A tyrosine in one of the target's loops was the landmark of this site, and the starting binder gathered residues from several helices around it. The target was a DUF4303 domain-containing protein from Actinomycetes, and its partner was a minibinder of 71 residues. All the structures and binding effects here were computed, and none was tested by experiment.

The target sequence was: MTLEHHPASYGRVRAAIREAARAAWTDLRREHPESFYYFGLWTTPLAHRPAPTAISLEGQARVVTHYRAQGMPVTAEELRWAENDSPFDLFGDEGFAEVERLFDAFGNPYDRPRAVNEALFETITGALADLDAEGFFGTGVERDAVVVNVTMPGHDEADDLLASARALNPASALTRYEADWSA

The starting binder was: MKTLKEYLKELLPDVSDEFLDFMIDALDKYGISNQEELKKIIEKHGDIIYSVLYDGIIAYKKANPEFEGLR

Here is the predicted structure of the unmutated complex.
Amino acid sequence: MTLEHHPASYGRVRAAIREAARAAWTDLRREHPESFYYFGLWTTPLAHRPAPTAISLEGQARVVTHYRAQGMPVTAEELRWAENDSPFDLFGDEGFAEVERLFDAFGNPYDRPRAVNEALFETITGALADLDAEGFFGTGVERDAVVVNVTMPGHDEADDLLASARALNPASALTRYEADWSA
Amino acid sequence: MKTLKEYLKELLPDVSDEFLDFMIDALDKYGISNQEELKKIIEKHGDIIYSVLYDGIIAYKKANPEFEGLR
């Protein structure tokens, strides 16, 4: 199936990402009732299909203990936003199979027009914004304890990460994130 | 002339041979099977080597779930 560069097609992609992320993180919270403070979707500048990640206080504490048992004196602060080191990186990725099919229907990311890749990237950001609008990440003080972002492996420039975070989170949720990426 | 694996090792000298094998399989999916084809993609899109290897990174991490035991 070939999807046209069309608003209705991007609406379908956005909805599929939203539902896949909802299912993954609903299952995550149920199976691991921990203090999650970060939820993210991985992608690339070419808008490869997104992949899920998340970070909890307890999960990162276990990772710190693990590294220290191996003689590596890491700190919790050093690993606070290190999604690559999270026990929950890619948790629920199997539920993104439909998202992958939809992205593939727009063609090879290396051959797609730039405008198509930009529109696909916006579906990823938009899906997270939709979940936030529903209260999925909490409200009030509960929401202030959670950061949501879109990140790109190997392209973690502080300015880009902060711009994305500011678009997806209330300022009150970003105090620690801003401080850590601005230093 | 270098093999695709030899070329990838130059670009990513600190990764394991197993990681490179996942990268090669991922590139084959898009018809990128030799050095010249990969160089063309990198030249077209600039410094995006990790974007080119993204699907391989995902596949590798699923096969090598380093911290899943800490769940």
């Amino acid at each position: 199936m070939t999807l046209e560069h069309h608003p209705a097609s991007y609406g379908r992609v956005r909805a599929a990402i939203r539902e896949a992320a909802r299912a993954a993180w609903t299952d995550l919270r149920r199976e691991h009732p921990e203090s999650f403070y970060y939820f993210g979707l991985w992608t690339t500048p070419l808008a490869h299909r997104p992949a899920p990640t998340a970070i909890s206080l307890e999960g990162q504490a276990r990772v710190v203990t693990h590294y220290r048992a191996q003689g590596m004196p890491v700190t919790a602060e050093e690993l606070r936003w290190a999604e690559n080191d999270s026990p929950f990186d890619l948790f629920g990725d199997e539920g993104f199979a439909e998202v992958e099919r939809l992205f593939d229907a727009f063609g090879n990311p290396y051959d797609r027009p730039r405008a198509v890749n930009e529109a696909l990237f916006e579906t990823i950001t938009g899906a997270l914004a939709d979940l936030d609008a529903e209260g999925f990440f909490g409200t009030g003080v509960e929401r202030d304890a959670v950061v949501v972002n879109v990140t790109m492996p190997g392209h973690d420039e502080a300015d880009d990460l902060l711009a994305s975070a500011r678009a997806l989170n209330p300022a009150s949720a970003l105090t620690r994130y801003e401080a850590d990426w601005s230093a | 002339m270098k093999t695709l694996k030899e070329y990838l090792k130059e670009l990513l000298p600190d990764v394991s041979d197993e990681f490179l094998d996942f990268m090669i399989d991922a590139l084959d999916k898009y018809g990128i099977s030799n050095q010249e084809e990969l160089k063309k993609i990198i030249e077209k899109h600039g410094d995006i080597i990790y974007s080119v290897l993204y699907d391989g990174i995902i596949a590798y991490k699923k096969a090598n779930p380093e911290f899943e035991g800490l769940r």

That landmark, target Tyr110, met binder Tyr30, Ile41, Lys44, His45 and Val52. Along the binder's fourth helix, Tyr54 lay against target Trp42, Thr43, Thr44 and His48, while Lys61 and Lys62 paired with target aspartates. The binder's tail then reached a patch around target Val63, His66 and Pro87. Each variant was compared with the reference, meaning the best design up to that point.

We began with Asp47Thr + Ile48Lys + Tyr54Glu, which left predicted affinity far lower. Binder Asp47 had grazed target His155, Ile48 had rested against it, and Tyr54 had hydrogen-bonded to the backbone of target Trp42 and Arg49. The variant could not be placed reliably on the target. Trading a well-packed ring for a carboxylate was a plausible cause, though the three mutations were not separated.

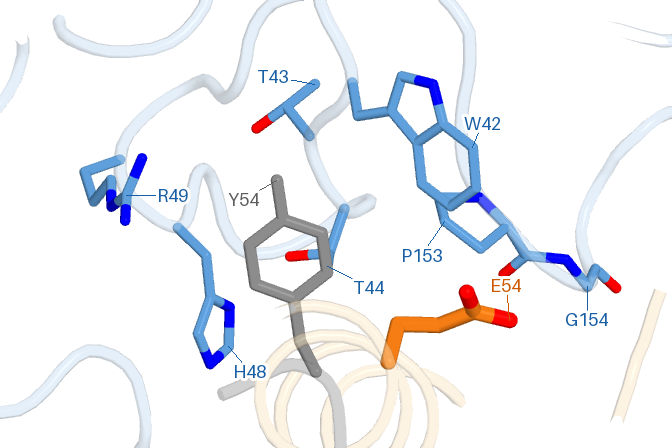
Tyr54Glu is shown with the old side chain in gray, the new one in orange, and target residues including Trp42, His48 and Arg49 in blue. Throughout, dashed lines are the polar contacts of just the one model drawn; a bond that most other predictions lack is treated as absent in the text.

For Arg71Asn, the computed result was rough parity with the reference. The binder's terminal arginine had lain against target His32, Pro87, Phe88 and Phe91 and hydrogen-bonded to the backbone of Pro87 and Asp89. Asparagine merely brushed target Arg62. Those contacts were apparently worth little, perhaps because a chain end moves easily, and the reference stayed.

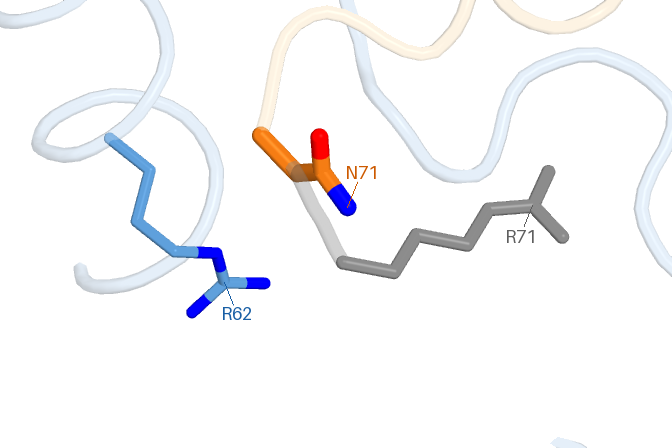
Arg71Asn is shown with target Arg62.

The Tyr54Phe variant showed better predicted binding. Removing the hydroxyl cost the hydrogen bonds to the target backbone, but the ring kept target Trp42, Thr43, Thr44 and His48 and added Pro153. Elsewhere, binder Tyr50 also reached Pro153, binder Lys61 gained a hydrogen bond to target Asn84, and binder Ser51 lost its backbone bond to target Tyr110. A buried hydroxyl must repay the cost of leaving water, and this spot seemed to prefer a plain ring. This became the reference.

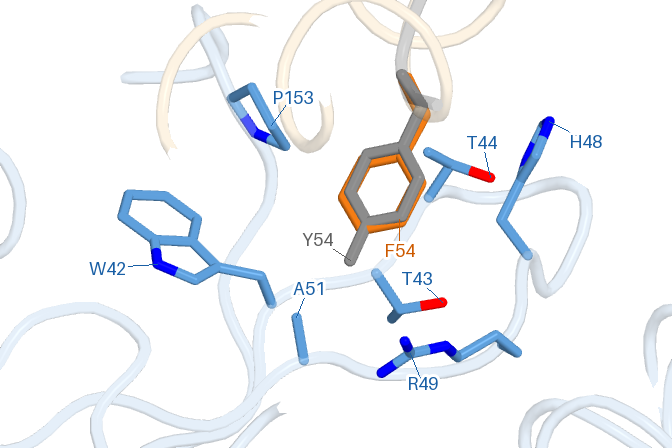
Tyr54Phe is shown among target Trp42, Thr43, Thr44, His48 and Pro153.

Basically, Tyr50Phe + Ser51Glu + Ile57Tyr pushed modeled binding sharply downward. In the fourth helix, binder Tyr50 had covered target Pro153 and Gly154, Ser51 had sat against target Thr44, and Ile57 had just reached Pro153. No dependable complex emerged, so crowding by the larger glutamate or tyrosine remained only a guess.

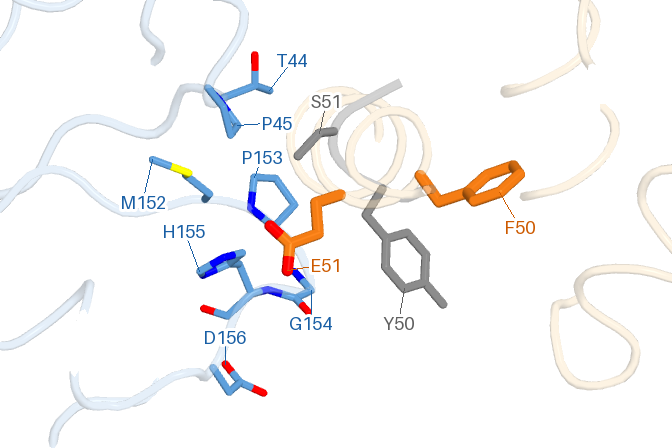
Ser51Glu and Tyr50Phe are shown near target Thr44, Pro153, Gly154 and His155.

Ile32Pro in the binder was expected to lower affinity greatly. This loop isoleucine had leaned on target Tyr110, and with proline there the binder found no convincing position. Proline restricts the backbone and lacks an amide hydrogen, so it may have distorted the loop as well as removing a hydrophobic neighbor of the tyrosine.

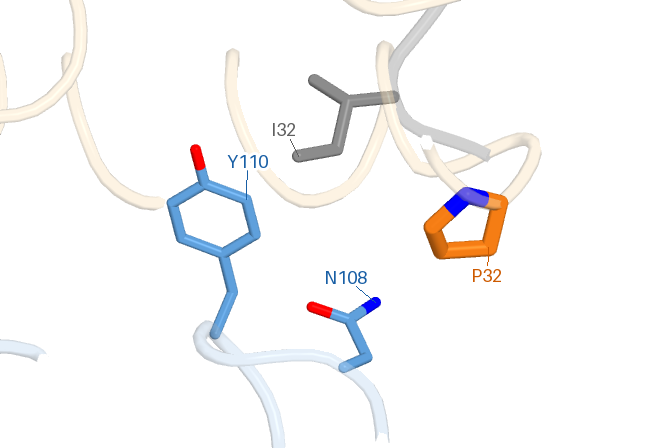
Ile32Pro is shown beside target Asn108 and Tyr110.

It seemed from the models that Lys29Arg + Ile41Lys + Phe54Trp left affinity lower. Binder position 29 lost a faint contact with target Glu100, while Lys41 stayed on target Tyr110 and added a salt bridge to Asp111. The new tryptophan met target Arg49 but lost Trp42, and binder Ile48 and Tyr50 came away from target His155 and Pro153, respectively. The bigger ring may have fitted poorly, although it was not tried alone.

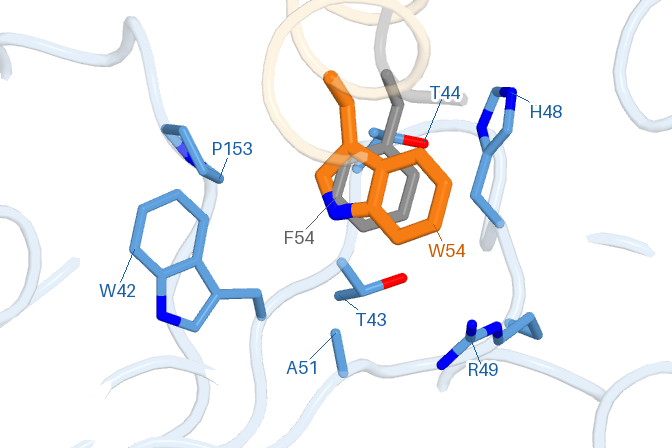
Phe54Trp is shown among target Trp42, Thr44, His48, Arg49 and Pro153.

For Ile48Asn + Ala63Met + Gly69Glu, the predicted result was a gain over the reference. In the loop before the binder's fourth helix, position 48 exchanged packing against target His155 for light contact with Pro153 and Gly154. Binder positions 63 and 69 had no lasting contact with the target before or after. The contacts did not explain the gain, and all three mutations went forward together in the new reference.

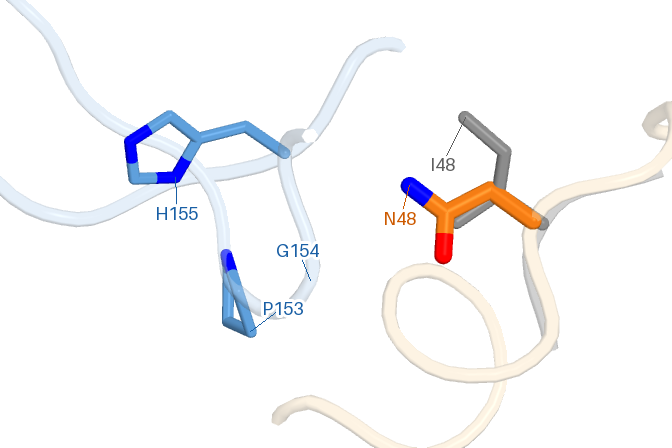
Ile48Asn is shown with target Pro153, Gly154 and His155.

The Gly56Ala variant showed much poorer computed binding. Neither residue made a stable contact with the target, so the interface offered no direct explanation. Alanine usually suits a helix better than glycine, but here its methyl group may have crowded the binder's own fold around the fourth helix.

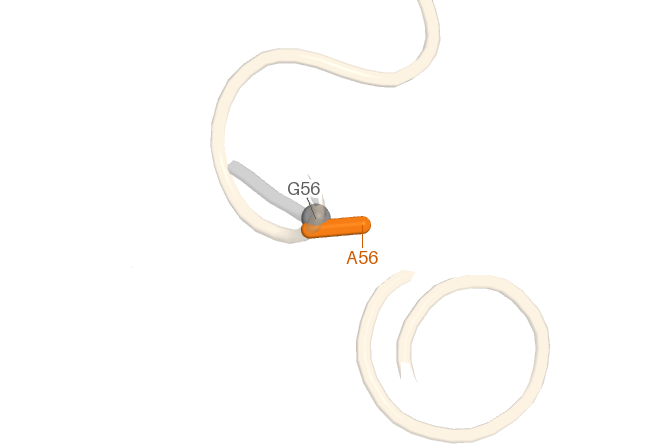
Gly56Ala is shown with no target residue near enough to draw.

Ile41Val + Lys62Ala + Leu70Phe pushed predicted binding downward. Binder Val41 still touched target Tyr110, but Ala62 gave up the salt bridge to target Asp93, along with an unfavorable approach to Arg49. In the tail, Phe70 kept the backbone hydrogen bond to target Arg62 but lost Val63, and binder Phe67 lost target His66. New salt bridges from binder Lys29 to target Glu100 and Asp104 evidently did not compensate.

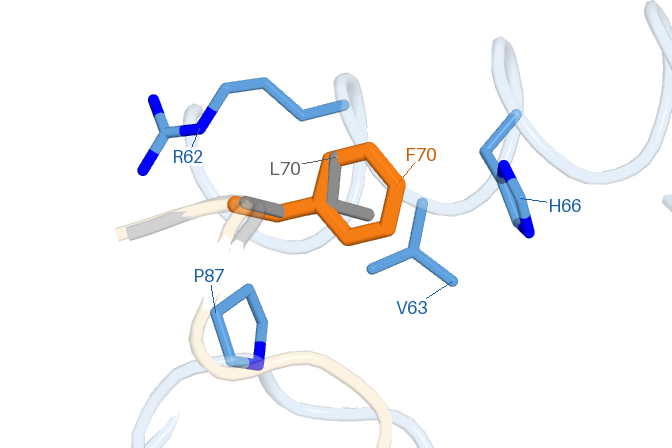
Leu70Phe is shown against target Arg62, Val63, His66 and Pro87.

Ala59Leu was expected to leave affinity essentially intact. This fourth-helix position did not engage the target with either side chain. Neighboring binder Ile58 picked up target Trp42 without evident benefit, and the mutation was not kept.

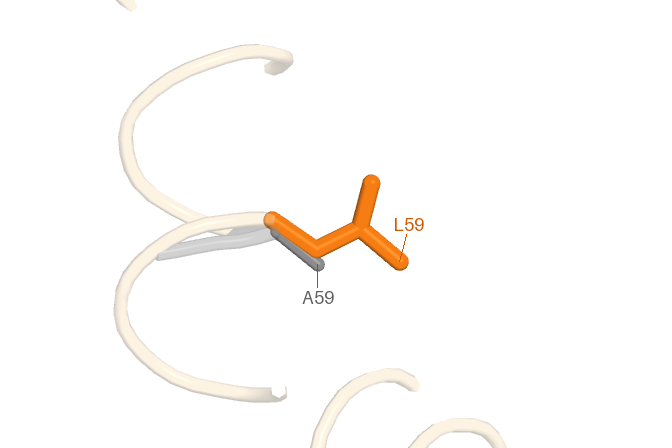
Ala59Leu is shown with no target residue within drawing range.

Phe54Tyr + Asp55Ser + Lys61Asn left modeled affinity far lower. The restored hydroxyl bonded to the backbone of target Arg49, but the ring lost Pro153, consistent with the earlier preference for phenylalanine. Binder position 55 still only skimmed target His48. The shorter, neutral Asn61 lost the hydrogen bond to target Asn84 and the salt bridge to Asp89, though its share of the decline was unknown.

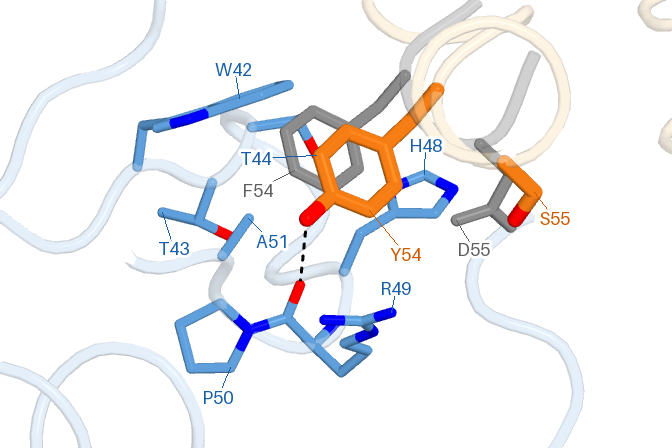
Phe54Tyr and Asp55Ser are shown near target Trp42, Thr44, His48 and Arg49.

For Tyr30Ala + His45Asn + Leu70Pro, the computed result was a large loss. Binder Tyr30 had spread across target Asn108, Pro109 and Tyr110, a surface alanine could hardly reach. Binder Asn45 kept target Leu46 but lost both packing and a hydrogen bond with Tyr110. In the tail, Pro70 let go of the target, including the backbone bond to Arg62. Both ends of the interface were thus stripped at once.

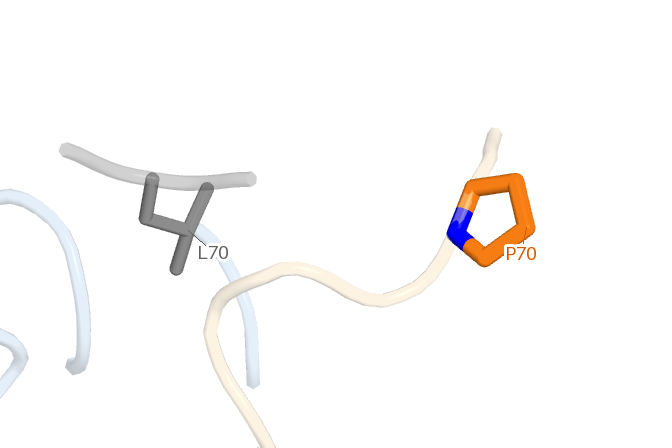
Leu70Pro is shown with no target residue close enough to include.

The Leu8Ile variant showed essentially unchanged predicted binding. This was a conservative swap in the binder's first helix, at a position without steady target contact. A salt bridge appeared between binder Lys29 and target Asp104, but the reference stood.

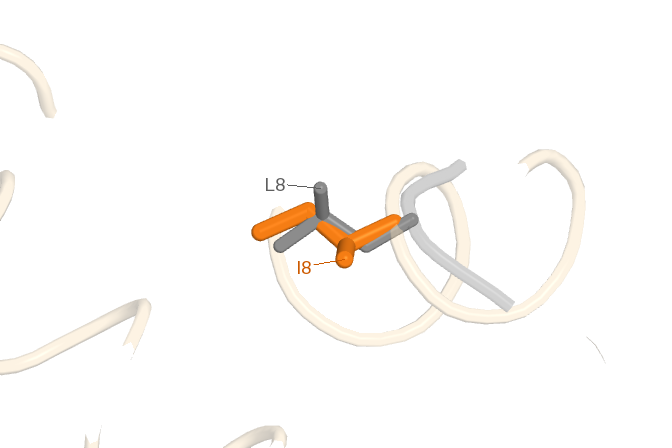
Leu8Ile is shown without target residues, none being close enough to draw.

Basically, Ile41Gln + Phe54Pro + Glu66Ala pushed computed binding steeply downward. Binder Gln41 stayed against target Tyr110, and position 66 remained unengaged. Binder Pro54 kept only target Thr44 and His48, while nearby Tyr50 and Ser51 lost target Pro153 and Thr44, respectively, and binder His45 stopped packing against Tyr110. Proline was the likeliest culprit, since it removed the aromatic ring and tends to disrupt helices.

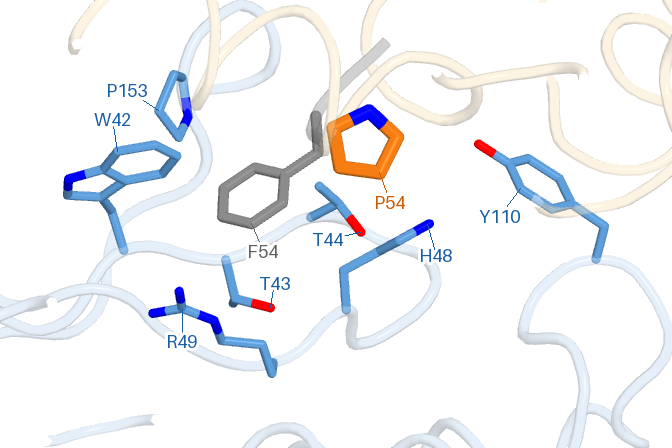
Phe54Pro is shown with target Trp42, Thr44, His48, Tyr110 and Pro153.

Tyr30Leu was expected to reduce affinity severely. The ring on the binder's second helix had covered target Asn108, Pro109 and Tyr110, and with leucine there was no trustworthy bound arrangement. Because this mutation stood alone, it suggested that hydrophobicity was not enough, and that this loop favored the reach and flat face of tyrosine.

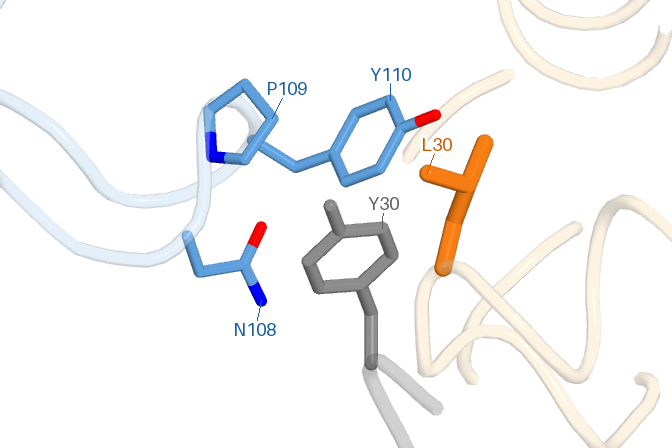
Tyr30Leu is shown beside target Asn108, Pro109 and Tyr110.

Tyr30Leu + Val52Leu + Lys61Met left predicted affinity far lower. Binder Val52 had met target Tyr110 through packing and a backbone hydrogen bond, and methionine lacked the charge that paired Lys61 with target Asp89. The complex again could not be modeled with confidence. Since Tyr30Leu alone had done as much, we learned little about its companions.

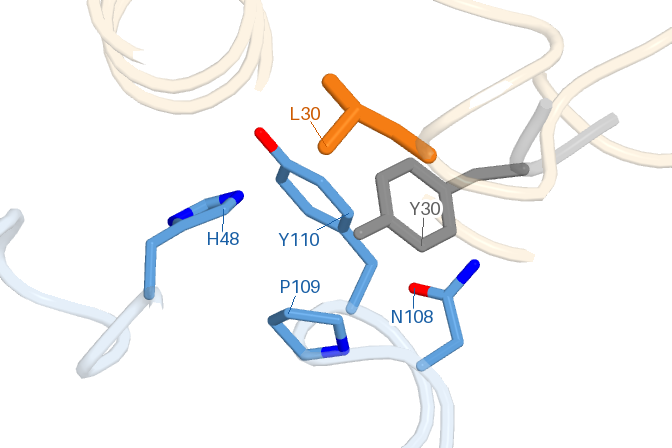
Tyr30Leu is shown with target His48, Asn108, Pro109 and Tyr110.

For Ile41Phe + Asn48Trp + Leu70Met, the modeled result was a heavy loss. Binder Ile41 had adjoined target Tyr110, Asn48 had grazed target Pro153 and Gly154, and Leu70 had nestled against target Arg62, Val63, His66 and Pro87. The new aromatic rings may have been too bulky, but without a reliable placement the cause stayed open.

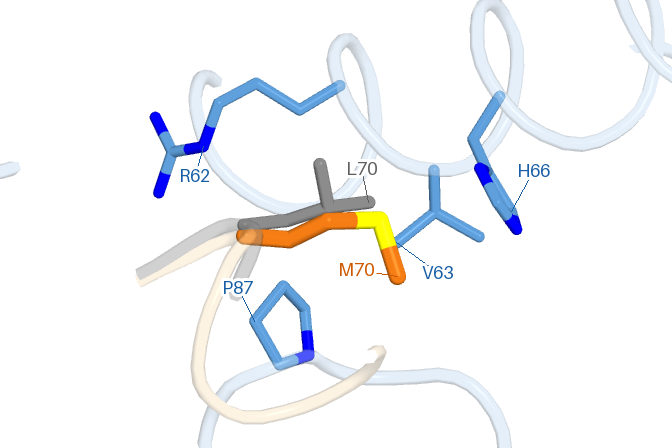
Leu70Met is shown near target Arg62, Val63, His66 and Pro87.

The Lys61Arg variant showed about the same predicted binding. Arginine kept the positive charge, but lysine's bonds to target Asn84 and Asp89 and its packing against Leu90 faded to glancing contacts. Binder Ile58 meanwhile settled against target Trp42 and Leu90. Either that compensated or the exact polar geometry mattered little, and lysine was retained.

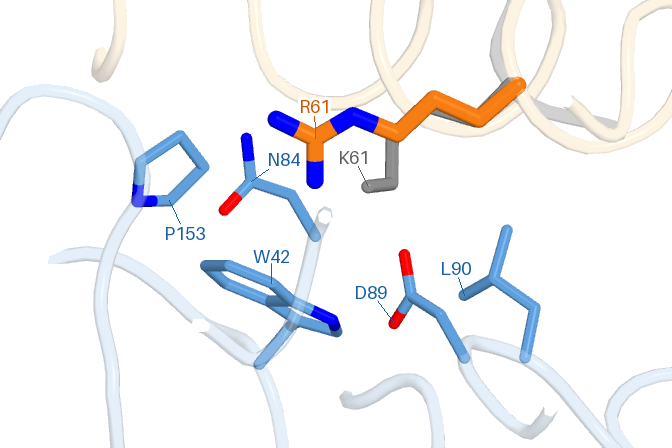
Lys61Arg is shown with target Trp42, Asn84, Asp89 and Leu90.

The best design overall therefore carried Ile48Asn + Tyr54Phe + Ala63Met + Gly69Glu. It was predicted to bind better than the starting design, and its interface was modeled with confidence.

Its sequence was: MKTLKEYLKELLPDVSDEFLDFMIDALDKYGISNQEELKKIIEKHGDNIYSVLFDGIIAYKKMNPEFEELR

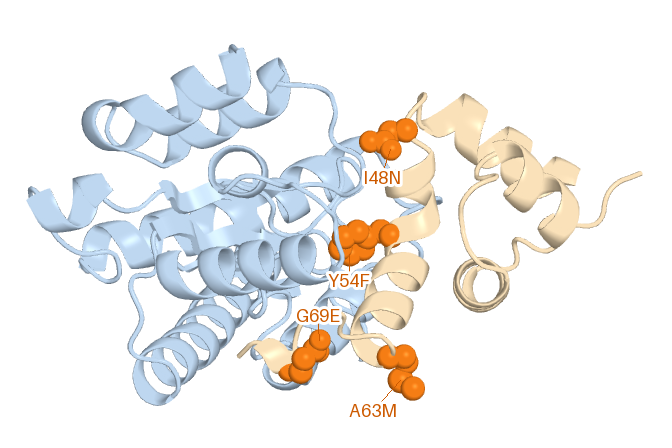
The whole final complex is shown with the target in pale blue, the binder in pale orange, and side chains that differ from the start as orange spheres.

So what did this target want? The predictions favored two aromatic anchors on the binder: tyrosine at position 30, lying across target Asn108 to Tyr110, and phenylalanine at 54, among target Trp42, Thr43, Thr44, His48 and Pro153. The favored design also surrounded target Tyr110 with binder Ile32, Ile41, His45 and Val52, offered positive side chains at 61 and 62 to target Asp89 and Asp93, and laid hydrophobic Phe67 and Leu70 on the target's Val63 patch. Support for most of those features was less direct, coming from contacts or combined mutations. Asparagine at 48, methionine at 63 and glutamate at 69 were favored as a set, while binder positions 8, 59 and 71 tolerated the substitutions tried.

The predictions argued against leucine at binder position 30, proline at 32, and even the small step from glycine to alanine at 56. Every variant with glutamate, tryptophan or proline at 54 also fell behind, though each carried other mutations. On the whole, the models favored keeping well-fitted rings, and the fold that presented them, over adding salt bridges at the edge of the site.